# Mutational analysis of a minibinder against a Streptomyces UspA domain

The binder covers a surface of a Streptomyces UspA domain-containing protein formed by a strand near the C-terminus, the loop leading into it and neighboring helices. The 63-residue starting design pairs its seventh strand with that target strand, while its fourth strand crosses the loop and an adjacent helix.

Target sequence, possibly one domain of the protein: MIVVRGDRAGLAGMHERILLGVGEADTCAEAVRFAFREAELRGCILDVVRAWRRPVYDVSGDRLSAAGPAEEYGRRAAALLDAQLEPVSAAYPHVRTRPATVEGPAGKILVDRSAAADLVITGARRRTGHFGLQLGRASHTLLHHAQSPVAVVPQRH

Starting binder sequence: LEFRYRGLTATPFERDGRRFVLIESQGMAVPVPLDEVEITIRVFDDGTAVVTRGDVLIILPPR

Co-folded model of the target and the binder:
Amino acid sequence: MIVVRGDRAGLAGMHERILLGVGEADTCAEAVRFAFREAELRGCILDVVRAWRRPVYDVSGDRLSAAGPAEEYGRRAAALLDAQLEPVSAAYPHVRTRPATVEGPAGKILVDRSAAADLVITGARRRTGHFGLQLGRASHTLLHHAQSPVAVVPQRH
Amino acid sequence: LEFRYRGLTATPFERDGRRFVLIESQGMAVPVPLDEVEITIRVFDDGTAVVTRGDVLIILPPR
């Protein structure tokens, strides 16, 4: 049985949630803006996920070293996510967000969470071609396995 | 914009003074805002529907 809220015409998503997958800042800025705007327009909660992984090696300048503890990379991911969301969140003060950092492969995390979302949003770099987009591994995984519609947002140069 | 084609339906509606079209295909649904941005809808033989709104692609994969 599908439950419809009384103030929405037709059936607009059963979960009233939008899922945004956030990667590197240069490849996700337009996707973040799109997600906040869509959450506002649809009256949905915005779930935001930044996937992260502990590297085997850490490279700084010309130096190669063993990776630090996992908590350090988790904290870096959380700080990056906050920095990516803060300026856009200020422009959309009525949008409720649920940011999360999750250790693991981004594609599988987003596919799993797409089961509870009305829309999954991901970014893509532009390139020449029919769609004009370069799809990353996570986007390819979503297109094959997502349990919701998927919005692919091109980034600006 | 209201039509049916190959199991896809597009049904206009309003919410909070804003116009939308509800795109339904193969048990999935997504409301898409209607504004000055052009919307193009394509349906592929495998049942995939692709809505283009500006340069954003909204894909409804087949079931």

All structures and effects described here are model predictions, untested by experiment. Each design mutates the incumbent, the best binder up to that point. Mutations always refer to the binder.

## 1. D35E and V56M

In terms of predicted binding, D35E with V56M makes the binder far inferior to the incumbent, which stays. Originally, the binder's loop residue Asp35 forms a salt bridge with target Arg37, and Val56 in strand 7 rests against target Phe34 and Val153. The mutant cannot be placed reliably on the target. Either longer side chain might disturb the fit, but their effects are not separated.

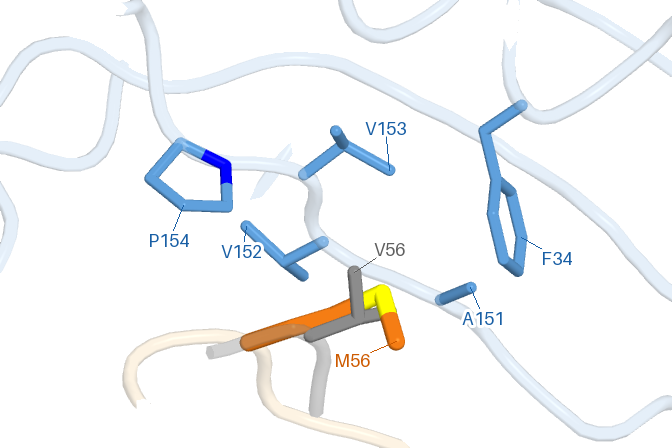
V56M beside target Phe34 and Ala151 to Pro154, with the old side chain gray, the new one orange and target residues blue. These views use one predicted model apiece and draw its polar contacts as dashes; the discussion ignores those that don't recur across predictions.

## 2. F13Y

F13Y is likely a wash and is not adopted. Neither aromatic residue makes lasting target contact from this position in strand 2, so the added hydroxyl appears to have no partner.

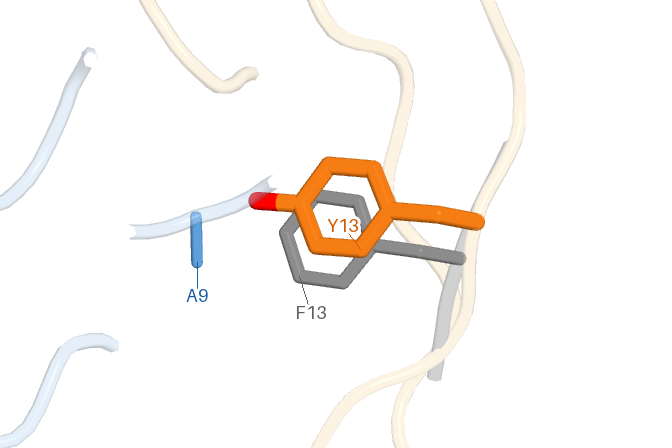
F13Y with target Ala9.

## 3. R15K and A29Q

With R15K and A29Q, predicted binding comes out stronger, and this design becomes the incumbent. In strand 2, Arg15 only grazes target Leu41 and Arg42, whereas Lys15 donates a hydrogen bond to the Arg42 backbone. In strand 4, Gln29 keeps alanine's faint contact with target Asp118 and Pro149 and also brushes Met14. The hydrogen bond is a plausible contributor, although neither mutation is assessed alone.

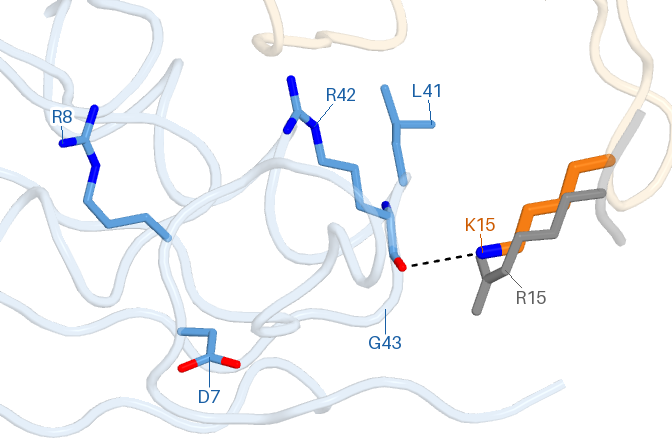
R15K with target Asp7, Arg8, Leu41, Arg42 and Gly43.

## 4. M28R

The M28R mutant is expected to bind less avidly than the incumbent and is dropped. Met28, in strand 4, lies along the target loop at Gln147, Ser148 and Pro149. Arginine hydrogen-bonds to the Gln147 backbone and retains contact with Gln147 and Pro149, but leaves Ser148. Binder Phe20 and Pro61 gain contacts with target Leu41 and Ser148, respectively. These gains apparently do not repay replacing a flexible nonpolar side chain with a charge that is costly to shield from water.

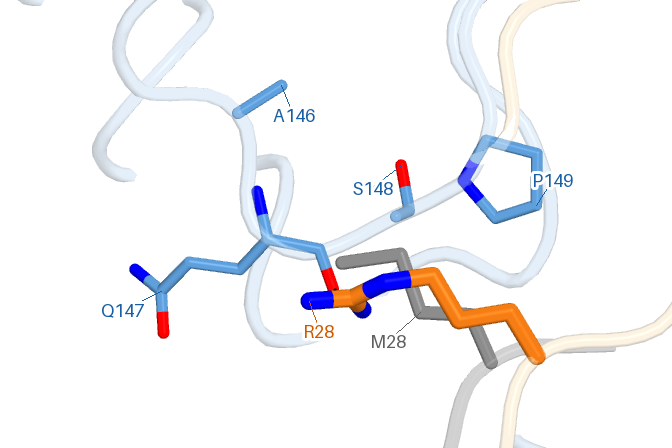
M28R with target Ala146 to Pro149.

## 5. Q29M and V37D

The Q29M/V37D variant's affinity probably rises above the incumbent's, and both mutations are carried forward. Met29 settles against target Met14, a nonpolar partner that glutamine only brushed. Binder loop position 37 has no stable contact before or after. The pose also shifts, and binder Arg53 gains a salt bridge with target Glu38, so this comparison cannot assign the gain to one cause.

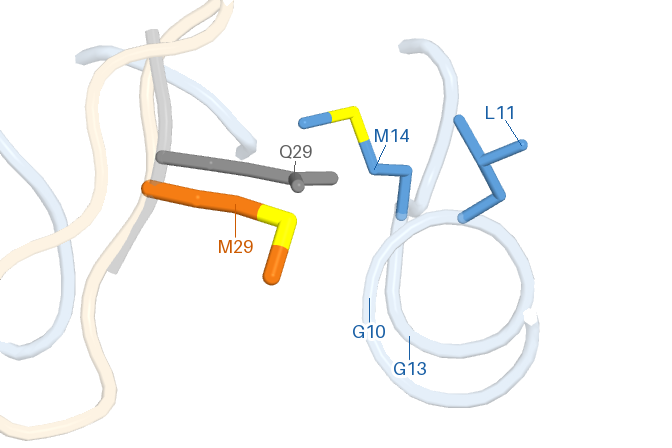
Q29M with target Gly10, Leu11, Gly13 and Met14.

## 6. T11V

For target binding, T11V presumably makes the binder superior to the incumbent, and it is retained. Thr11, in strand 2, skims target Val4, while valine has no persistent contact. Valine favors strand structure and might stabilize the binder, but the contacts do not explain the result.

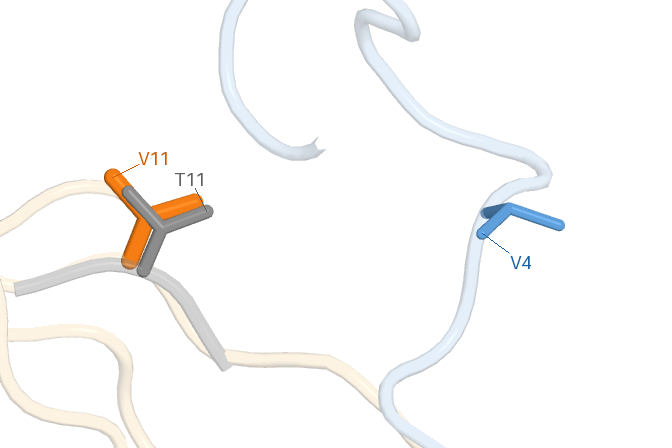
T11V with target Val4.

## 7. M28R and M29Q

M28R with M29Q is likely a major setback, and the incumbent stands. Arg28 again hydrogen-bonds to the target's Gln147 backbone, but loses methionine's packing along Gln147 to Pro149. Gln29 still meets target Met14 and adds Ile2. Making both strand 4 residues polar may be unfavorable even where contacts survive.

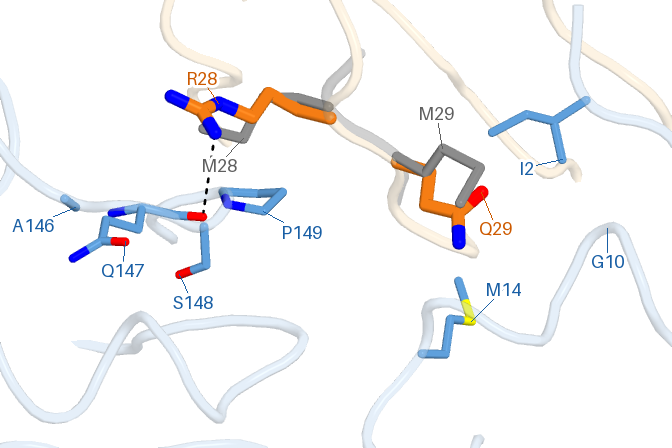
M28R and M29Q with target Ile2, Gly10, Met14 and Ala146 to Pro149.

## 8. L57E

With L57E, computed binding comes out much weaker, and the mutation is discarded. Leu57, in strand 7, contacts target Phe131 and Leu133, while its backbone pairs with target Val152. The mutant has no dependable bound arrangement. A carboxylate probably fits poorly among these hydrophobic neighbors and may unsettle the strand pairing.

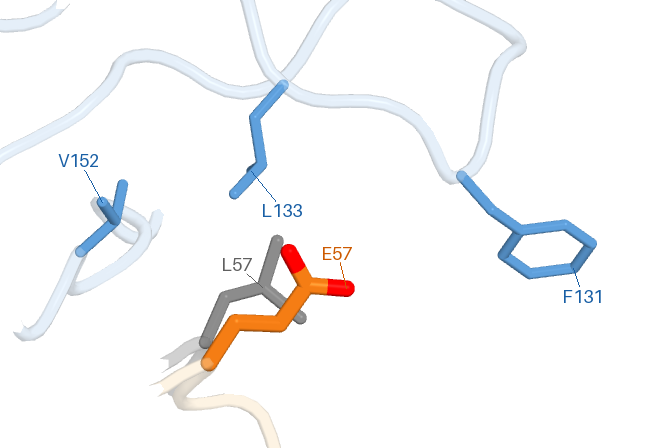
L57E with target Phe131, Leu133 and Val152.

## 9. M28R and P61R

The M28R/P61R mutant is predicted to bind far less avidly than the incumbent and is set aside. The pose shifts, and Arg28 holds only target Gln147, through packing and a backbone hydrogen bond. In the binder's tail, Pro61 lightly touches target Leu143, Ala146, Ser148 and Pro149, whereas Arg61 lies against Leu143 and His144 and hydrogen-bonds to their backbones. The loss is consistent with design 4, but leaves the effect of Arg61 itself unresolved.

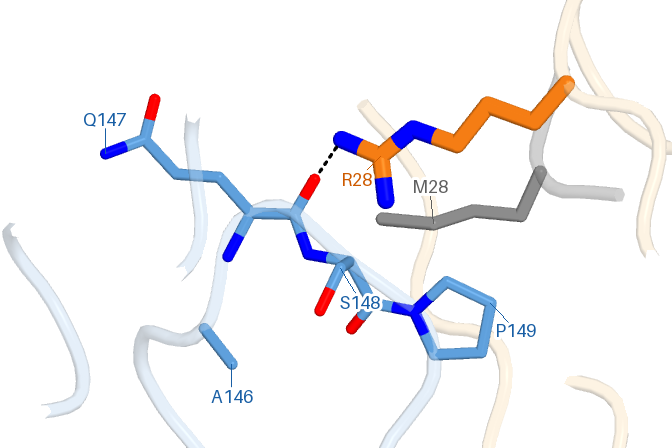
M28R with target Ala146 to Pro149.

## 10. M29Q

The M29Q variant's affinity probably sinks below the incumbent's, so Met29 stays. Both side chains contact target Met14, which suggests that the chemistry of the contact matters: a thioether suits a methionine neighbor better than an amide does. This isolated reversal supports a contribution from Q29M in design 5.

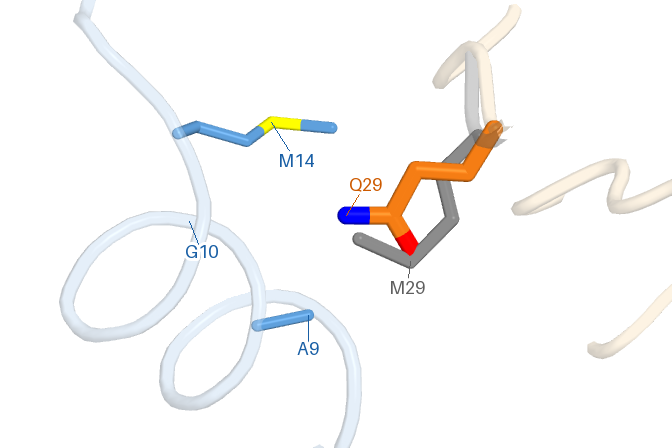
M29Q with target Ala9, Gly10 and Met14.

## 11. F20V

In modelled binding, F20V leaves the binder far inferior to the incumbent and is not kept. Phe20, in strand 3, makes only glancing contact with target Leu41 and Arg42, and valine makes none consistently. Binder Lys15 also loses its hydrogen bond to Arg42, and binder Pro31 and Pro33 lose target Met14 and Glu38, respectively. New packing of binder Val11 against target Val4, and binder Asp55 against target Arg126, does not compensate. The aromatic ring may brace the surrounding binding surface.

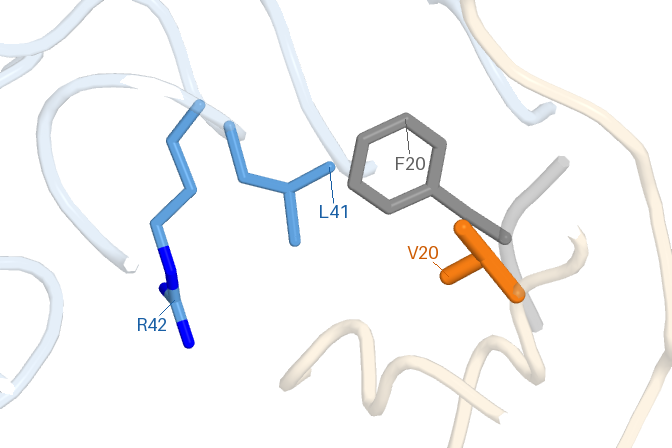
F20V with target Leu41 and Arg42.

## 12. K15F and D55S

K15F with D55S is likely a severe setback, leaving the incumbent in place. Phenylalanine cannot supply Lys15's hydrogen bond to the target's Arg42 backbone. Serine removes the charge of binder loop residue Asp55, which forms a salt bridge with target Arg126 and contacts Pro154. No credible pose emerges, and either loss could be responsible.

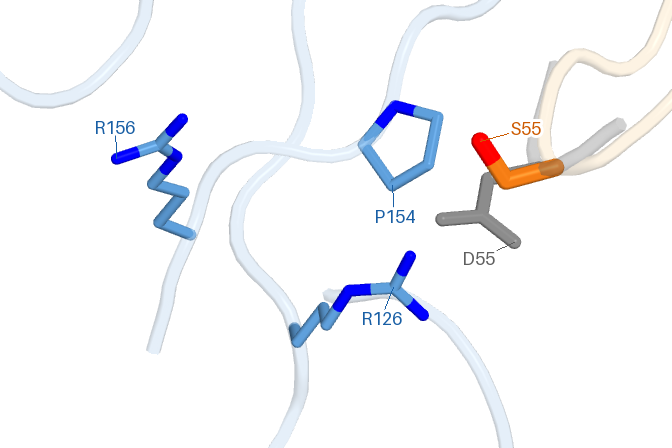
D55S with target Arg126, Pro154 and Arg156.

## 13. P61R

With P61R, predicted binding comes out stronger, giving a new incumbent. In place of proline's marginal contacts, arginine lies against target His144 and hydrogen-bonds to the backbones of His144 and Ala146. A target helix ends here, and its exposed carbonyls should suit a positively charged donor. The result points to M28R as the liability in design 9.

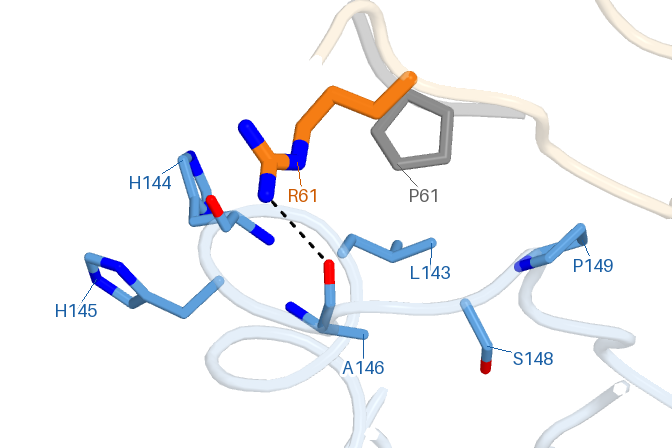
P61R with target Leu143 to Ala146, Ser148 and Pro149.

## 14. R63A

The R63A mutant is expected to bind about as well as the incumbent, which is retained. The binder's terminal arginine only brushes target Gln147, and losing that contact with alanine appears to cost little.

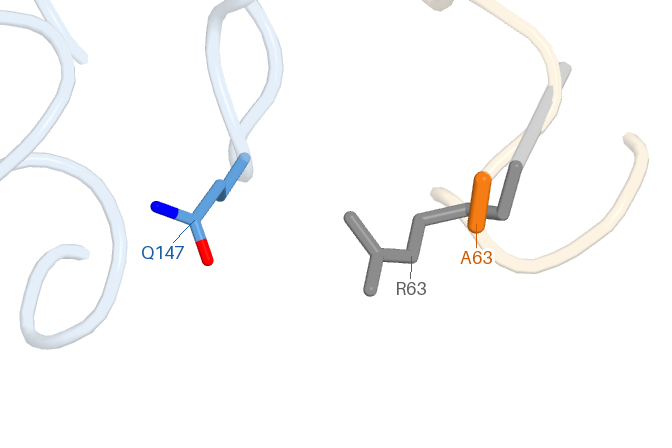
R63A with target Gln147.

## 15. E24R and M28R

The E24R/M28R variant's affinity probably falls far below the incumbent's, and neither mutation is kept. In strand 3, Glu24 has no regular target partner, while Arg24 hydrogen-bonds to the backbone of target Gly10. Arg28 contacts and hydrogen-bonds to target Gln147 but gives up Ser148 and Pro149. Added hydrogen bonds again seem insufficient to replace methionine's packing, although the effect of E24R alone is unknown.

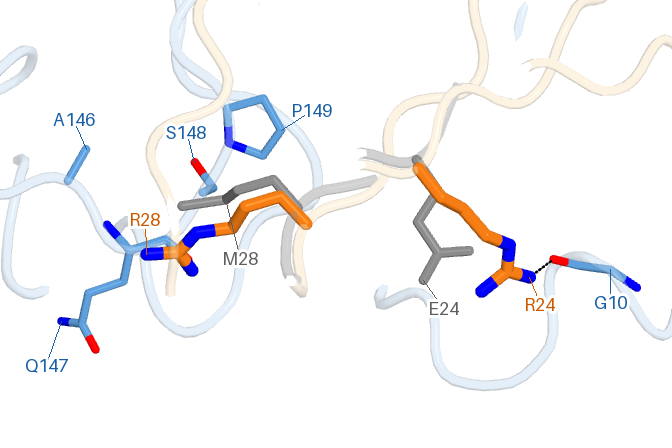
M28R and E24R with target Gly10 and Ala146 to Pro149.

## 16. M28R and L34R

For binding the target, M28R with L34R presumably makes the binder far inferior to the incumbent, so both are dropped. Met28's contact with the target loop is at stake again, while Leu34, in a binder loop, has no sustained target contact. The mutant's placement is too uncertain to interpret. M28R is the likelier cause, but L34R could add to the loss.

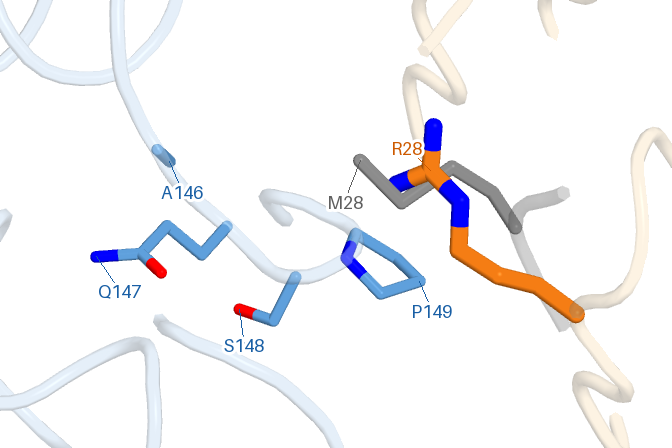
M28R with target Ala146 to Pro149.

## 17. R19P and M29Q

R19P with M29Q is likely a large setback, and the incumbent is unchanged. Position 19, in strand 3, has no stable target contact with either residue. Met29 only grazes target Met14, Asp118 and Pro149 in this incumbent, whereas Gln29 rests against Met14 and hydrogen-bonds to the target's Ala12 backbone. An unfavorable approach between binder Arg53 and target Arg37 also disappears. These contacts do not explain the loss. Proline lacks a backbone NH and may disrupt the binder's sheet, compounding the M29Q penalty seen in design 10.

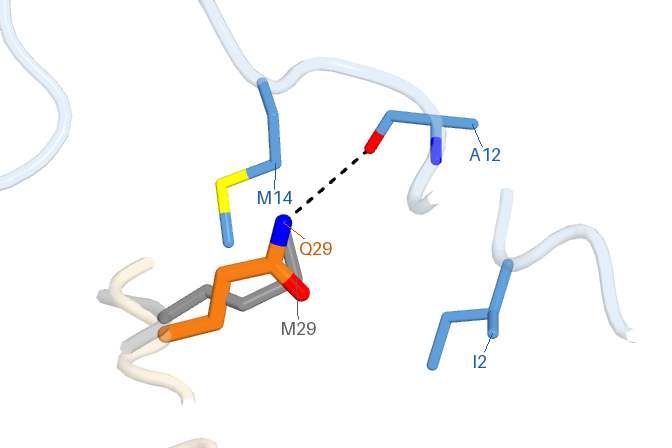
M29Q with target Ile2, Ala12 and Met14.

## 18. E14A

With E14A, computed binding comes out about equal to the incumbent's, and the mutation is not adopted. Neither residue engages the target steadily from strand 2, so this charge appears dispensable.

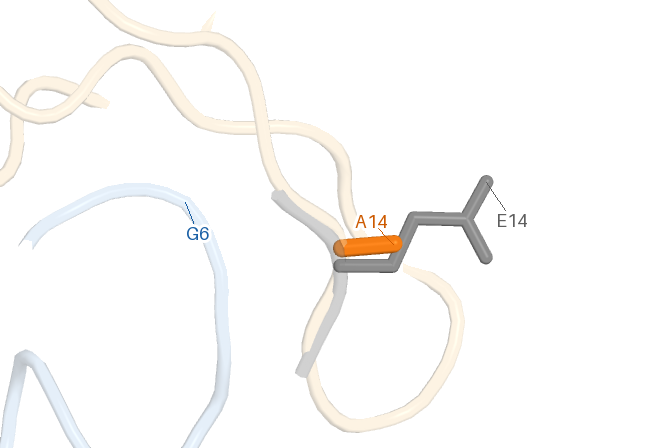
E14A with target Gly6.

## Final design and target preferences

Design 13 is the best overall and is predicted to bind far better than the start, with a confidently modelled interface. It carries T11V, R15K, A29M (by way of glutamine), V37D and P61R.

Final binder sequence: LEFRYRGLTAVPFEKDGRRFVLIESQGMMVPVPLDEDEITIRVFDDGTAVVTRGDVLIILRPR

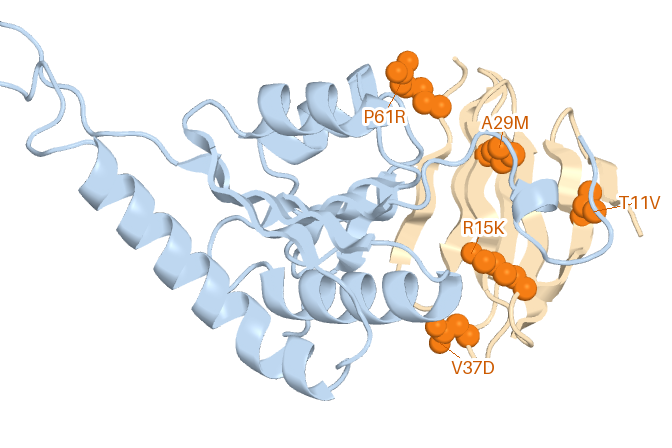
The final complex, with the target pale blue, the binder pale orange and side chains that differ from the start as orange spheres.

The predictions favor a hydrophobic binder strand, Val56 to Leu60, whose backbone pairs with target Val150 and Val152 and whose side chains cover Phe34, Leu143, Pro149, Ala151 and Val153. Nonpolar binder Met28 and Val30 cover the target's Gln147 to Pro149 loop. Methionine is preferred to glutamine at position 29, although its contact with target Met14 is slight in the final model. Binder Phe20, Pro31 and Pro33 meet the helix bearing target Glu38, Leu41 and Arg42.

Around this core, the models favor long basic side chains that reach target backbone: Lys15 at Arg42, and Arg61 at His144 and Ala146. Binder Asp35 and Asp37 pair with target Arg37, and binder Asp55 with target Arg126, though none is assessed alone. Binder Arg53 bridges to target Glu38 while remaining close to the like charge of Arg37.

The predictions argue against arginine at binder position 28, glutamate at 57 and shrinking Phe20 to valine, and suggest caution with proline in strand 3. Positions 13, 14 and 63 tolerate the substitutions tried, without a predicted gain.